Editing a helical minibinder against HisH

The surface covered by this binder is a patch of strands and loops with exposed aromatic side chains and a few charged ones. It belongs to bacterial HisH, a subunit of imidazole glycerol phosphate synthase. All structures here are computed, and every statement about binding is a prediction drawn from a modeled interface, not a measurement.

Target sequence: MVAIVEYGAGNIRSLSNAIERIGGDYVVTSDPSLISAASHIILPGVGQAASVMCGVEERNLTKLIKSLNSPVLGICIGMQLLCSFSEEGDIGLLSVFDNRVVKLKSPGLKIPHMGWNRITKLRGPLFESIPEGEWFYFVHSYAPVISQETVAVTEYGCNFSSALNRRNFYGTQFHPEKSGAAGERFLKNFLNIDK

Starting binder: TKMMIKMLKMMIKMYMKKMSKGRKKRARVVERMEKNGSNKKDEKELKRVKKELASIAAIMNELEYMLEEAKEEEREEEKQ

Predicted structure:
């Protein structure tokens, strides 16, 4: 049973449909008991850092999320929430990852970064059977800097962390639920990670 | 316009199918190379398929851009 955490961020339907397509069972919830009992936790979303962080705090989920020992995957804003600080609103975050989230510095390129782009320098179980340079869907104006936790890199005028991992916490800047068969493989890989 | 938006969405869906087919072709070539060992013919085919996937992605990115522009034009037309 996968818990998709509800804290006011959008895009839950697309993610739920993707989990269903790969045969996963899920619940959308903000209930601490259901989240703690889940075999896998997903932090979804699209939204602004301050607004989404406010939703997490209002539901008293900050300590709960940080205390989880089951695999946790943050998608897009959900990954950024796991970082230490975001320039979007100049706000402190959950600090599971030490990375700062910074505005993309991509001279001559459109912001937001929207569309298909490659991921490279792949490390770890999330990328089993996913080749270097595989295409995933991105839509974002901010991204985590590169660090020792970086397990995928993407270039869009600058290099940024397209995926992060520390212990049981994982994150992606791309949307696997919008990335076709490669995104489905990625989600299957996440669901195959054991506690 | 609404007709242009509908057409662009349909084209993006078509290229998503092309992406899926290209990924399957790449997987078949890689599997063949792993079973039979690398040779010049398979390496050349793999390079061709990778270029095809990059071309499909580039087309989809242009279509996404055009779709966003069409949506913005629709919003401006509704204000008039």
């Amino acid at each position: 049973m996968v818990a998709i955490v509800e804290y006011g961020a959008g895009n839950i339907r697309s993610l739920s449909n993707a989990i269903e397509r790969i045969g996963g069972d899920y619940v959308v919830t903000s209930d601490p008991s259901l989240i703690s009992a889940a075999s896998h936790i997903i932090l979804p979303g699209v939204g602004q850092a301050a607004s989404v962080m406010c939703g997490v705090e209002e539901r008293n989920l900050t300590k709960l999320i940080k205390s989880l020992n089951s695999p946790v995957l943050g998608i897009c804003i959900g990954m950024q929430l796991l970082c230490s600080f975001s320039e979007e609103g100049d706000i402190g975050l959950l600090s599971v990852f030490d990375n700062r989230v910074v505005k993309l510095k991509s001279p001559g390129l459109k912001i937001p970064h929207m569309g298909w782009n490659r991921i490279t320098k792949l490390r770890g179980p999330l990328f089993e059977s996913i080749p270097e340079g595989e295409w995933f869907y991105f839509v974002h104006s901010y991204a985590p800097v590169i660090s020792q936790e970086t397990v995928a890199v993407t270039e869009y005028g600058c290099n940024f962390s397209s995926a992060l991992n520390r212990r049981n916490f994982y994150g992606t800047q791309f949307h696997p639920e919008k990335s076709g068969a490669a995104g489905e493989r990625f989600l299957k890989n996440f669901l195959n990670i054991d506690k | 316009t609404k007709m242009m938006i509908k057409m662009l969405k349909m084209m993006i869906k078509m290229y998503m199918k092309k992406m899926s087919k290209g990924r399957k072709k790449r997987a078949r070539v890689v599997e063949r190379m792993e079973k039979n060992g690398s040779n010049k013919k398979d390496e050349k085919e793999l390079k061709r398929v990778k270029k095809e996937l990059a071309s499909i992605a580039a087309i989809m990115n242009e279509l996404e851009y055009m779709l966003e522009e069409a949506k913005e034009e629709e919003r401006e037309e509704e204000k008039q």

The 80-residue binder meets the target with two helices. From the first, M16 rests on the target's W116, while R23 and R26 form salt bridges with the target's E134. From the second, A54 and A57 lie against the target's W135, M60 and N61 against its W116, E64 against its Y137 and Y65 against its K110. Each trial edits the best design so far, called the parent.

1. The variant with M33L, E64L and Y65W is predicted to gain strength over the parent. On the second helix, W65 keeps the tyrosine's contact with the target's K110 and also reaches its P112 and M114. L64 only grazes the target's Y137 and nearby residues, and position 33, on the first helix, makes no lasting contact before or after. A broader ring plausibly covers more nonpolar surface, but this trial cannot divide the credit. All three edits carry forward.

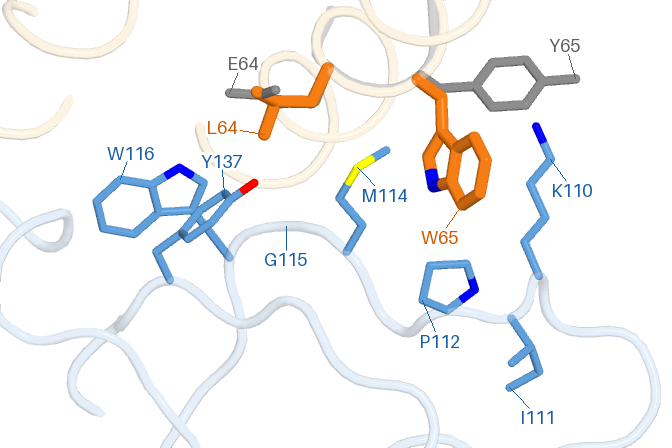
Y65W and E64L near the target's K110, P112, M114 and Y137, with old side chains in gray, new ones in orange and target residues in blue. Throughout, dashed lines are the polar contacts of just the one model drawn; only those that persist from model to model count as bonds in the text.

2. With R26L, predicted binding goes down sharply. This first-helix position trades its salt bridge to the target's E134 for packing on P131. The binder's V30 and L53 pick up contacts, but its N61 stops packing on the target's W116. The added nonpolar contact apparently cannot replace a long, charged side chain, and the parent stays.

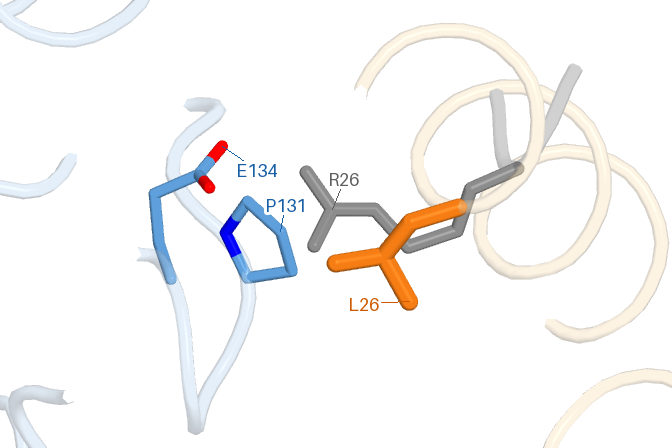
R26L beside the target's P131 and E134.

3. Together, R26E, L64K and E69Q hurt predicted binding badly, and the model cannot settle on a pose. R26E would put an acid where arginine paired with the target's acidic E134, and L64K would bring a charge near its W116 and Y137. The binder's E69 only brushed the target's K110. Repulsion is a reasonable suspect, though no edit is isolated, and none is kept.

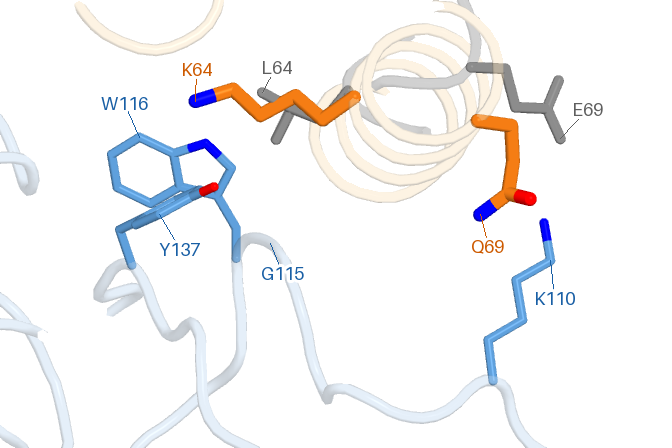
L64K and E69Q with the target's K110, W116 and Y137.

4. R23N seems to hurt greatly in the prediction, again leaving no reliable pose. The parent's arginine bridges to the target's E134 and hydrogen bonds to the backbone of its W135 and S179. Asparagine is probably too short to maintain that network and may offer nothing in exchange. The edit is dropped.

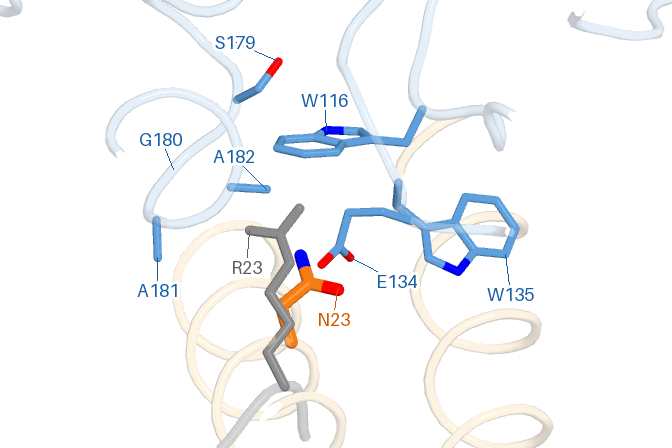
R23N among the target's E134, W135 and S179.

5. The E68H variant makes a stronger predicted interaction than the parent. Both side chains pack on the target's M114 from the second helix, so the contacts alone don't explain the gain. A largely uncharged ring may suit methionine's nonpolar side chain better than a carboxylate does. H68 joins the parent.

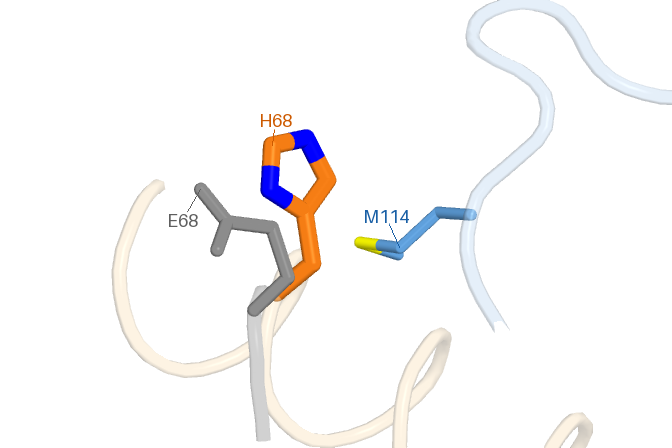
E68H next to the target's M114.

6. With R23K, L53Y and A57L, computed binding falls steeply. K23 keeps the positive charge but loses arginine's bonds, merely skimming the target's A181. On the second helix, Y53 packs on the target's W135 and L57 on both tryptophans, while the binder's M16 and M60 come off the target's W116. Crowding, the lost bonds or both could be responsible. The parent is unchanged.

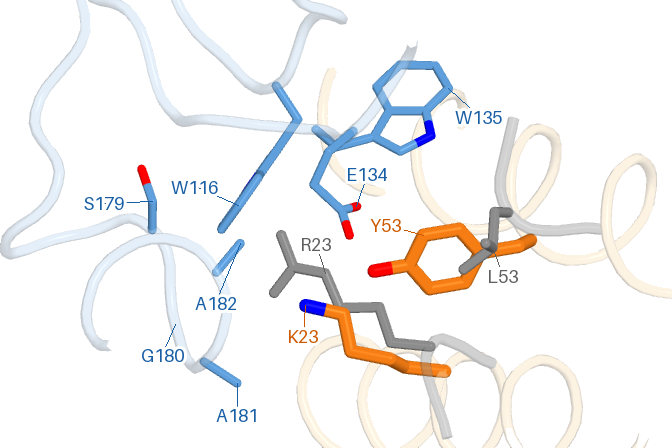
R23K and L53Y around the target's E134, W135 and A181.

7. The combination of R23T, K51E and M60L helps predicted binding. T23 gives up arginine's bonds and packs on the target's helical A181 and A182. Nearby, the binder's S20 gains a hydrogen bond to the backbone of A181, its K24 packs on that alanine, and its M19 gains contact with the target's W116. L60 rests on W116 as methionine did, position 51 has no stable contact either way, and the binder's A54 and W65 lose some packing. The first helix seems to find another way to sit, which may compensate for the arginine, though threonine is not tested alone. All three edits are kept.

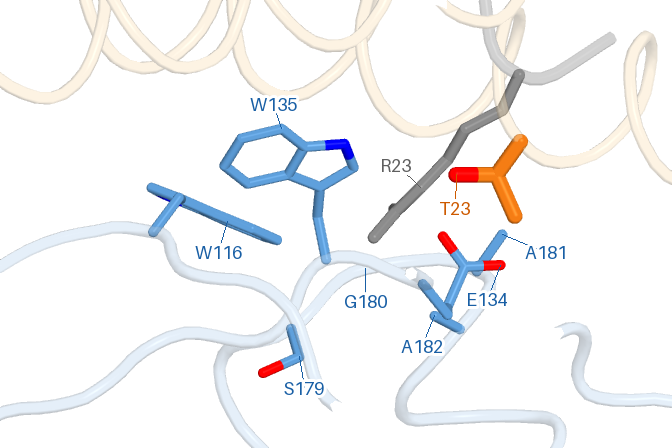
R23T with the target's E134, W135, A181 and A182.

8. L60M, L64M and E69R seem to do considerable harm in the model. M60 still packs on the target's W116, and M64 touches both W116 and Y137. However, R69 loses the salt bridge that E69 now makes with the target's K110, and the binder's T23 and R26 lose packing. The charge reversal is one possible cause, but the methionines may share the blame. The parent stands.

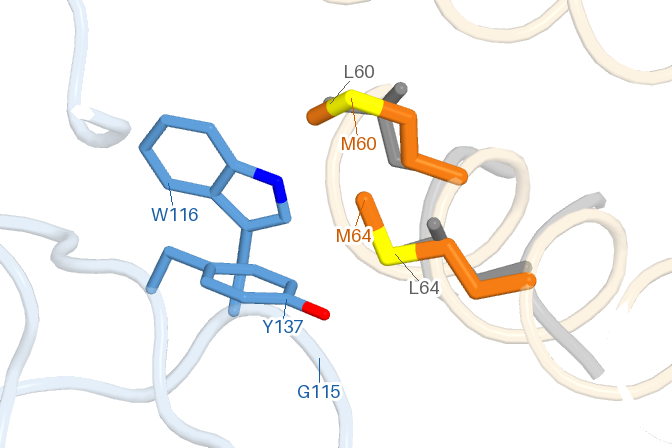
L64M and L60M against the target's W116 and Y137.

9. The M19L variant is predicted to lose strength against the parent. Methionine on the first helix spans the target's W116 and W135, whereas leucine reaches only W116. The binder's S20 hydrogen bond and T23 packing also disappear, although its W65 regains the target's P112. Methionine's length and flexibility probably suit this spot, and M19 stays.

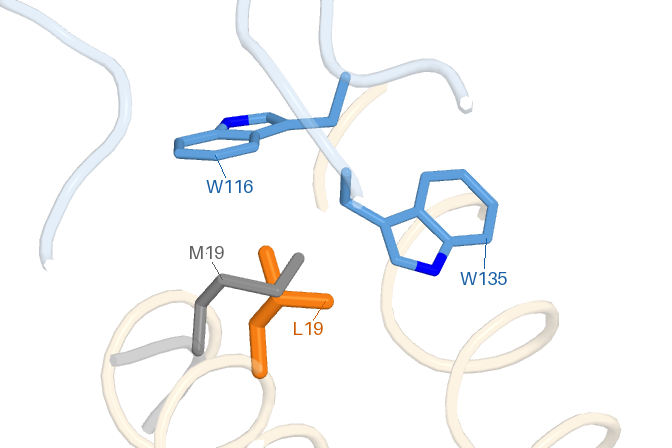
M19L beside the target's W116 and W135.

10. With L64E, predicted binding goes down. Restoring the original glutamate adds a hydrogen bond to the target's Y137 and preserves the packing there. The cost of stripping water from a charged group may outweigh that bond. L64 is retained, and the result suggests it contributed in trial 1.

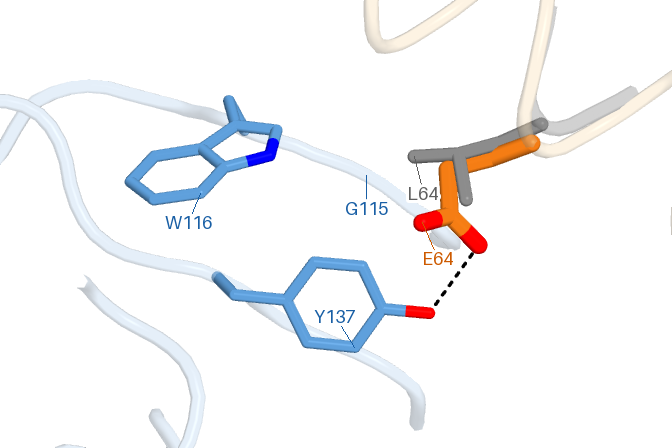
L64E near the target's W116 and Y137.

11. A54T, L60F and N61Y together hurt predicted binding severely, and no dependable pose emerges. In the parent, A54 sits at the edge of the target's W135, L60 packs on its W116, and N61 lies on its G115 and W116 while hydrogen bonding to the W116 backbone. Larger side chains may not fit along this close approach, and tyrosine would likely forfeit the bond. The effects cannot be separated, and all three edits are discarded.

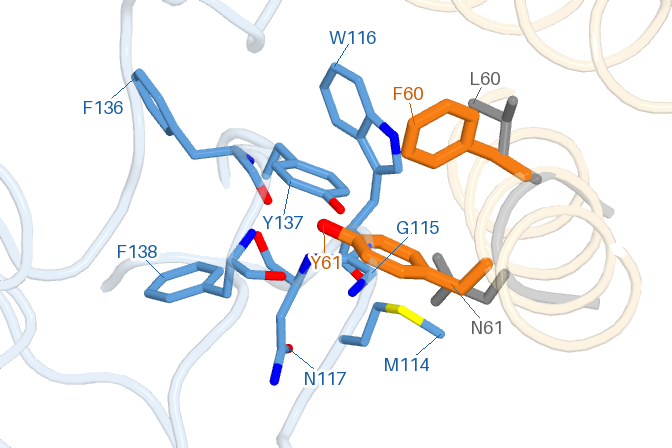
N61Y and L60F overlaid on the parent's pose, near the target's G115, W116 and Y137.

12. R26I seems to hurt a great deal, with the prediction finding no convincing placement. The parent's arginine both packs on the target's P131 and pairs with its E134. Like leucine earlier, isoleucine lacks the reach and polar tip that this loop appears to favor. R26 remains.

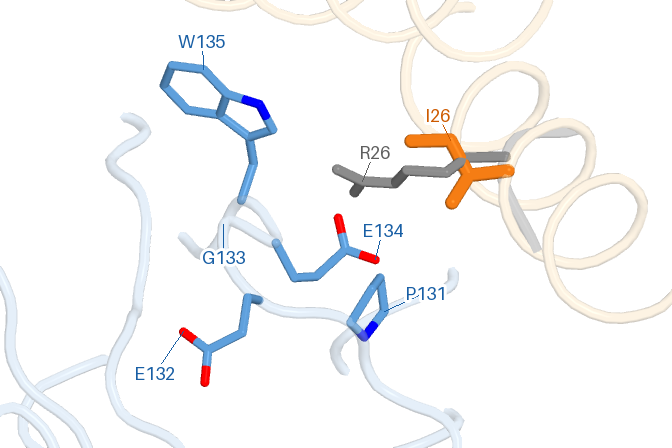
R26I overlaid on the parent's pose, beside the target's P131, E132 and E134.

13. The L60D variant loses much of the parent's predicted strength, and its pose is uncertain. Leucine, like methionine before it, offers the target's W116 a nonpolar surface. Aspartate is short, charged and less inclined to form a helix, any of which could matter here. The parent keeps L60.

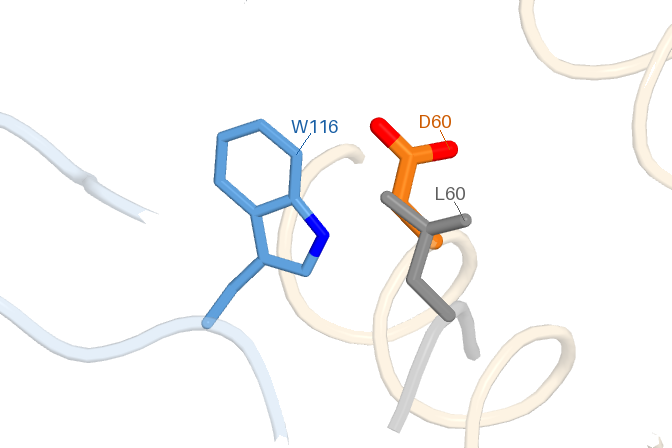
L60D overlaid on the parent's pose, next to the target's W116.

14. With L53Q, predicted binding goes up. Leucine hardly reached the target's W135, whereas glutamine packs on it and hydrogen bonds to the target's E134. The binder's R26 loses its salt bridge to E134, so that particular pairing appears dispensable when glutamine supplies a partner. Q53 carries forward.

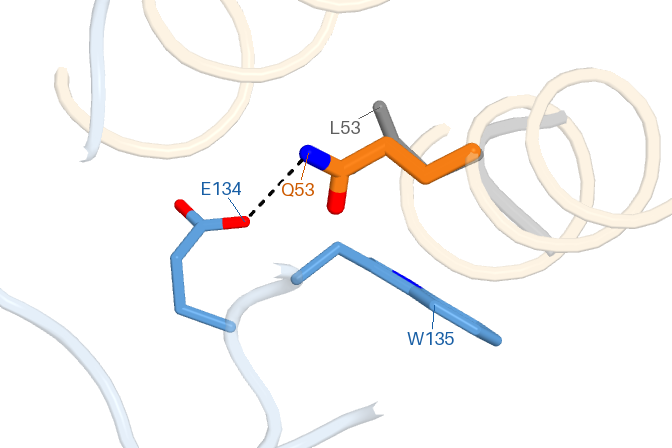
L53Q with the target's E134 and W135.

15. The S20L change hurts predicted binding heavily. Leucine packs on the target's W116 but gives up serine's packing and backbone hydrogen bond at the target's A181. The binder's T23 takes over a bond to that backbone and its R26 returns to the target's E134, yet both lose other packing, as does its K24. The bulkier residue probably shifts the first helix, and S20 stays.

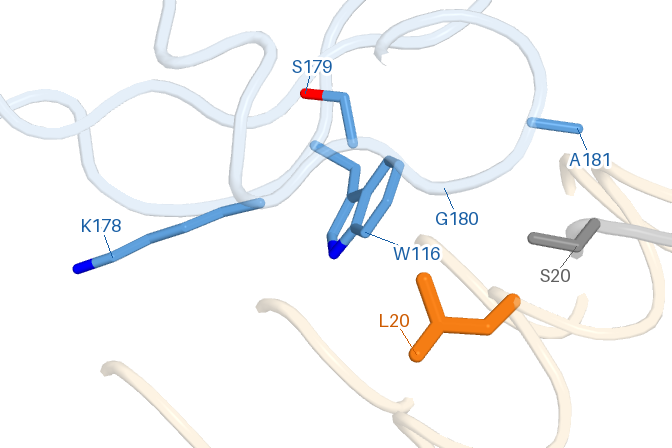
S20L near the target's W116 and A181.

16. H68F seems to do essentially nothing to predicted binding. Phenylalanine packs on the target's M114 just as histidine does, which suggests that a ring is enough and that histidine's nitrogens matter little. The parent keeps H68.

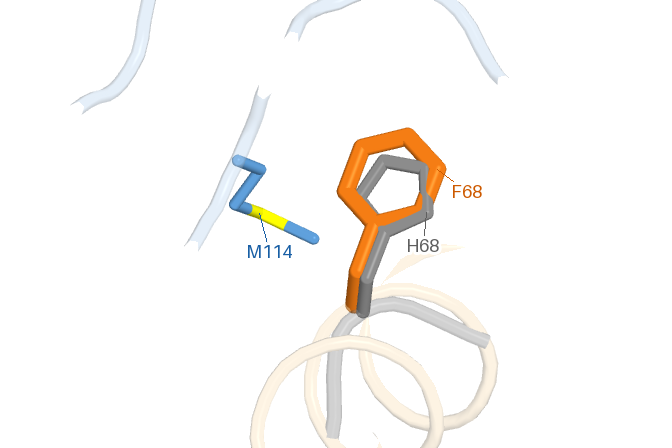
H68F against the target's M114.

17. The Q53E variant makes a much weaker predicted interaction than the parent. Glutamate has nearly glutamine's shape, but it replaces a hydrogen bond donor with a negative charge close to the target's E134. The binder's R26 salt bridge returns and its W65 reaches the target's P112, while its M19 and S20 lose contacts. Repulsion is the likely cause, and Q53 is retained.

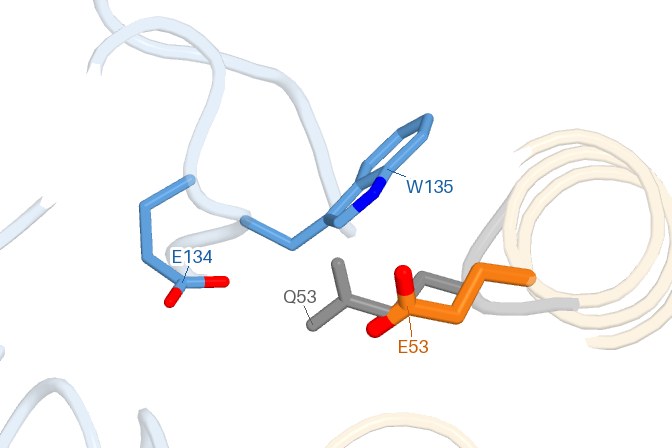
Q53E beside the target's E134 and W135.

The best design is the one from trial 14, carrying R23T, M33L, K51E, L53Q, M60L, E64L, Y65W and E68H. It has a confidently modeled interface and is predicted to bind far better than the start.

Final binder: TKMMIKMLKMMIKMYMKKMSKGTKKRARVVERLEKNGSNKKDEKELKRVKEEQASIAAILNELLWMLHEAKEEEREEEKQ

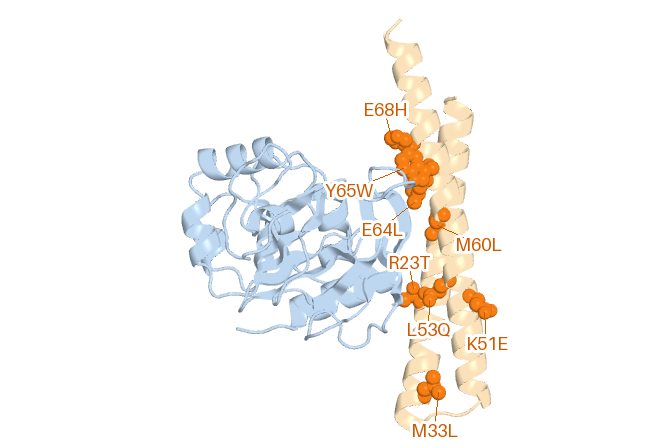
The final complex, with the target in pale blue, the binder in pale orange and side chains that differ from the start as orange spheres.

The predictions favor a binder that covers the target's W116 and W135 with well-fitted nonpolar side chains: methionine at binder positions 16 and 19, leucine at 60 and alanine at 54 and 57, with N61 bonding to the target's backbone. Further along the second helix, they favor leucine at 64 against the target's Y137 and a ring at 68 on its M114. W65 covers the target's K110 and M114, though it was never tested alone.

The target's A181 and A182 appear to suit the binder's small S20 and T23, and its P131 to E134 loop suits hydrogen bond donors. These are glutamine at 53 and arginine at 26, which in the final design packs on P131 and bonds to the E132 backbone. The predictions argue against acids at binder positions 53, 60 and 64, branched nonpolar residues at 26, and leucine at 19 or 20. Added bulk near the tryptophans also deserves caution, although that evidence comes mostly from combined edits.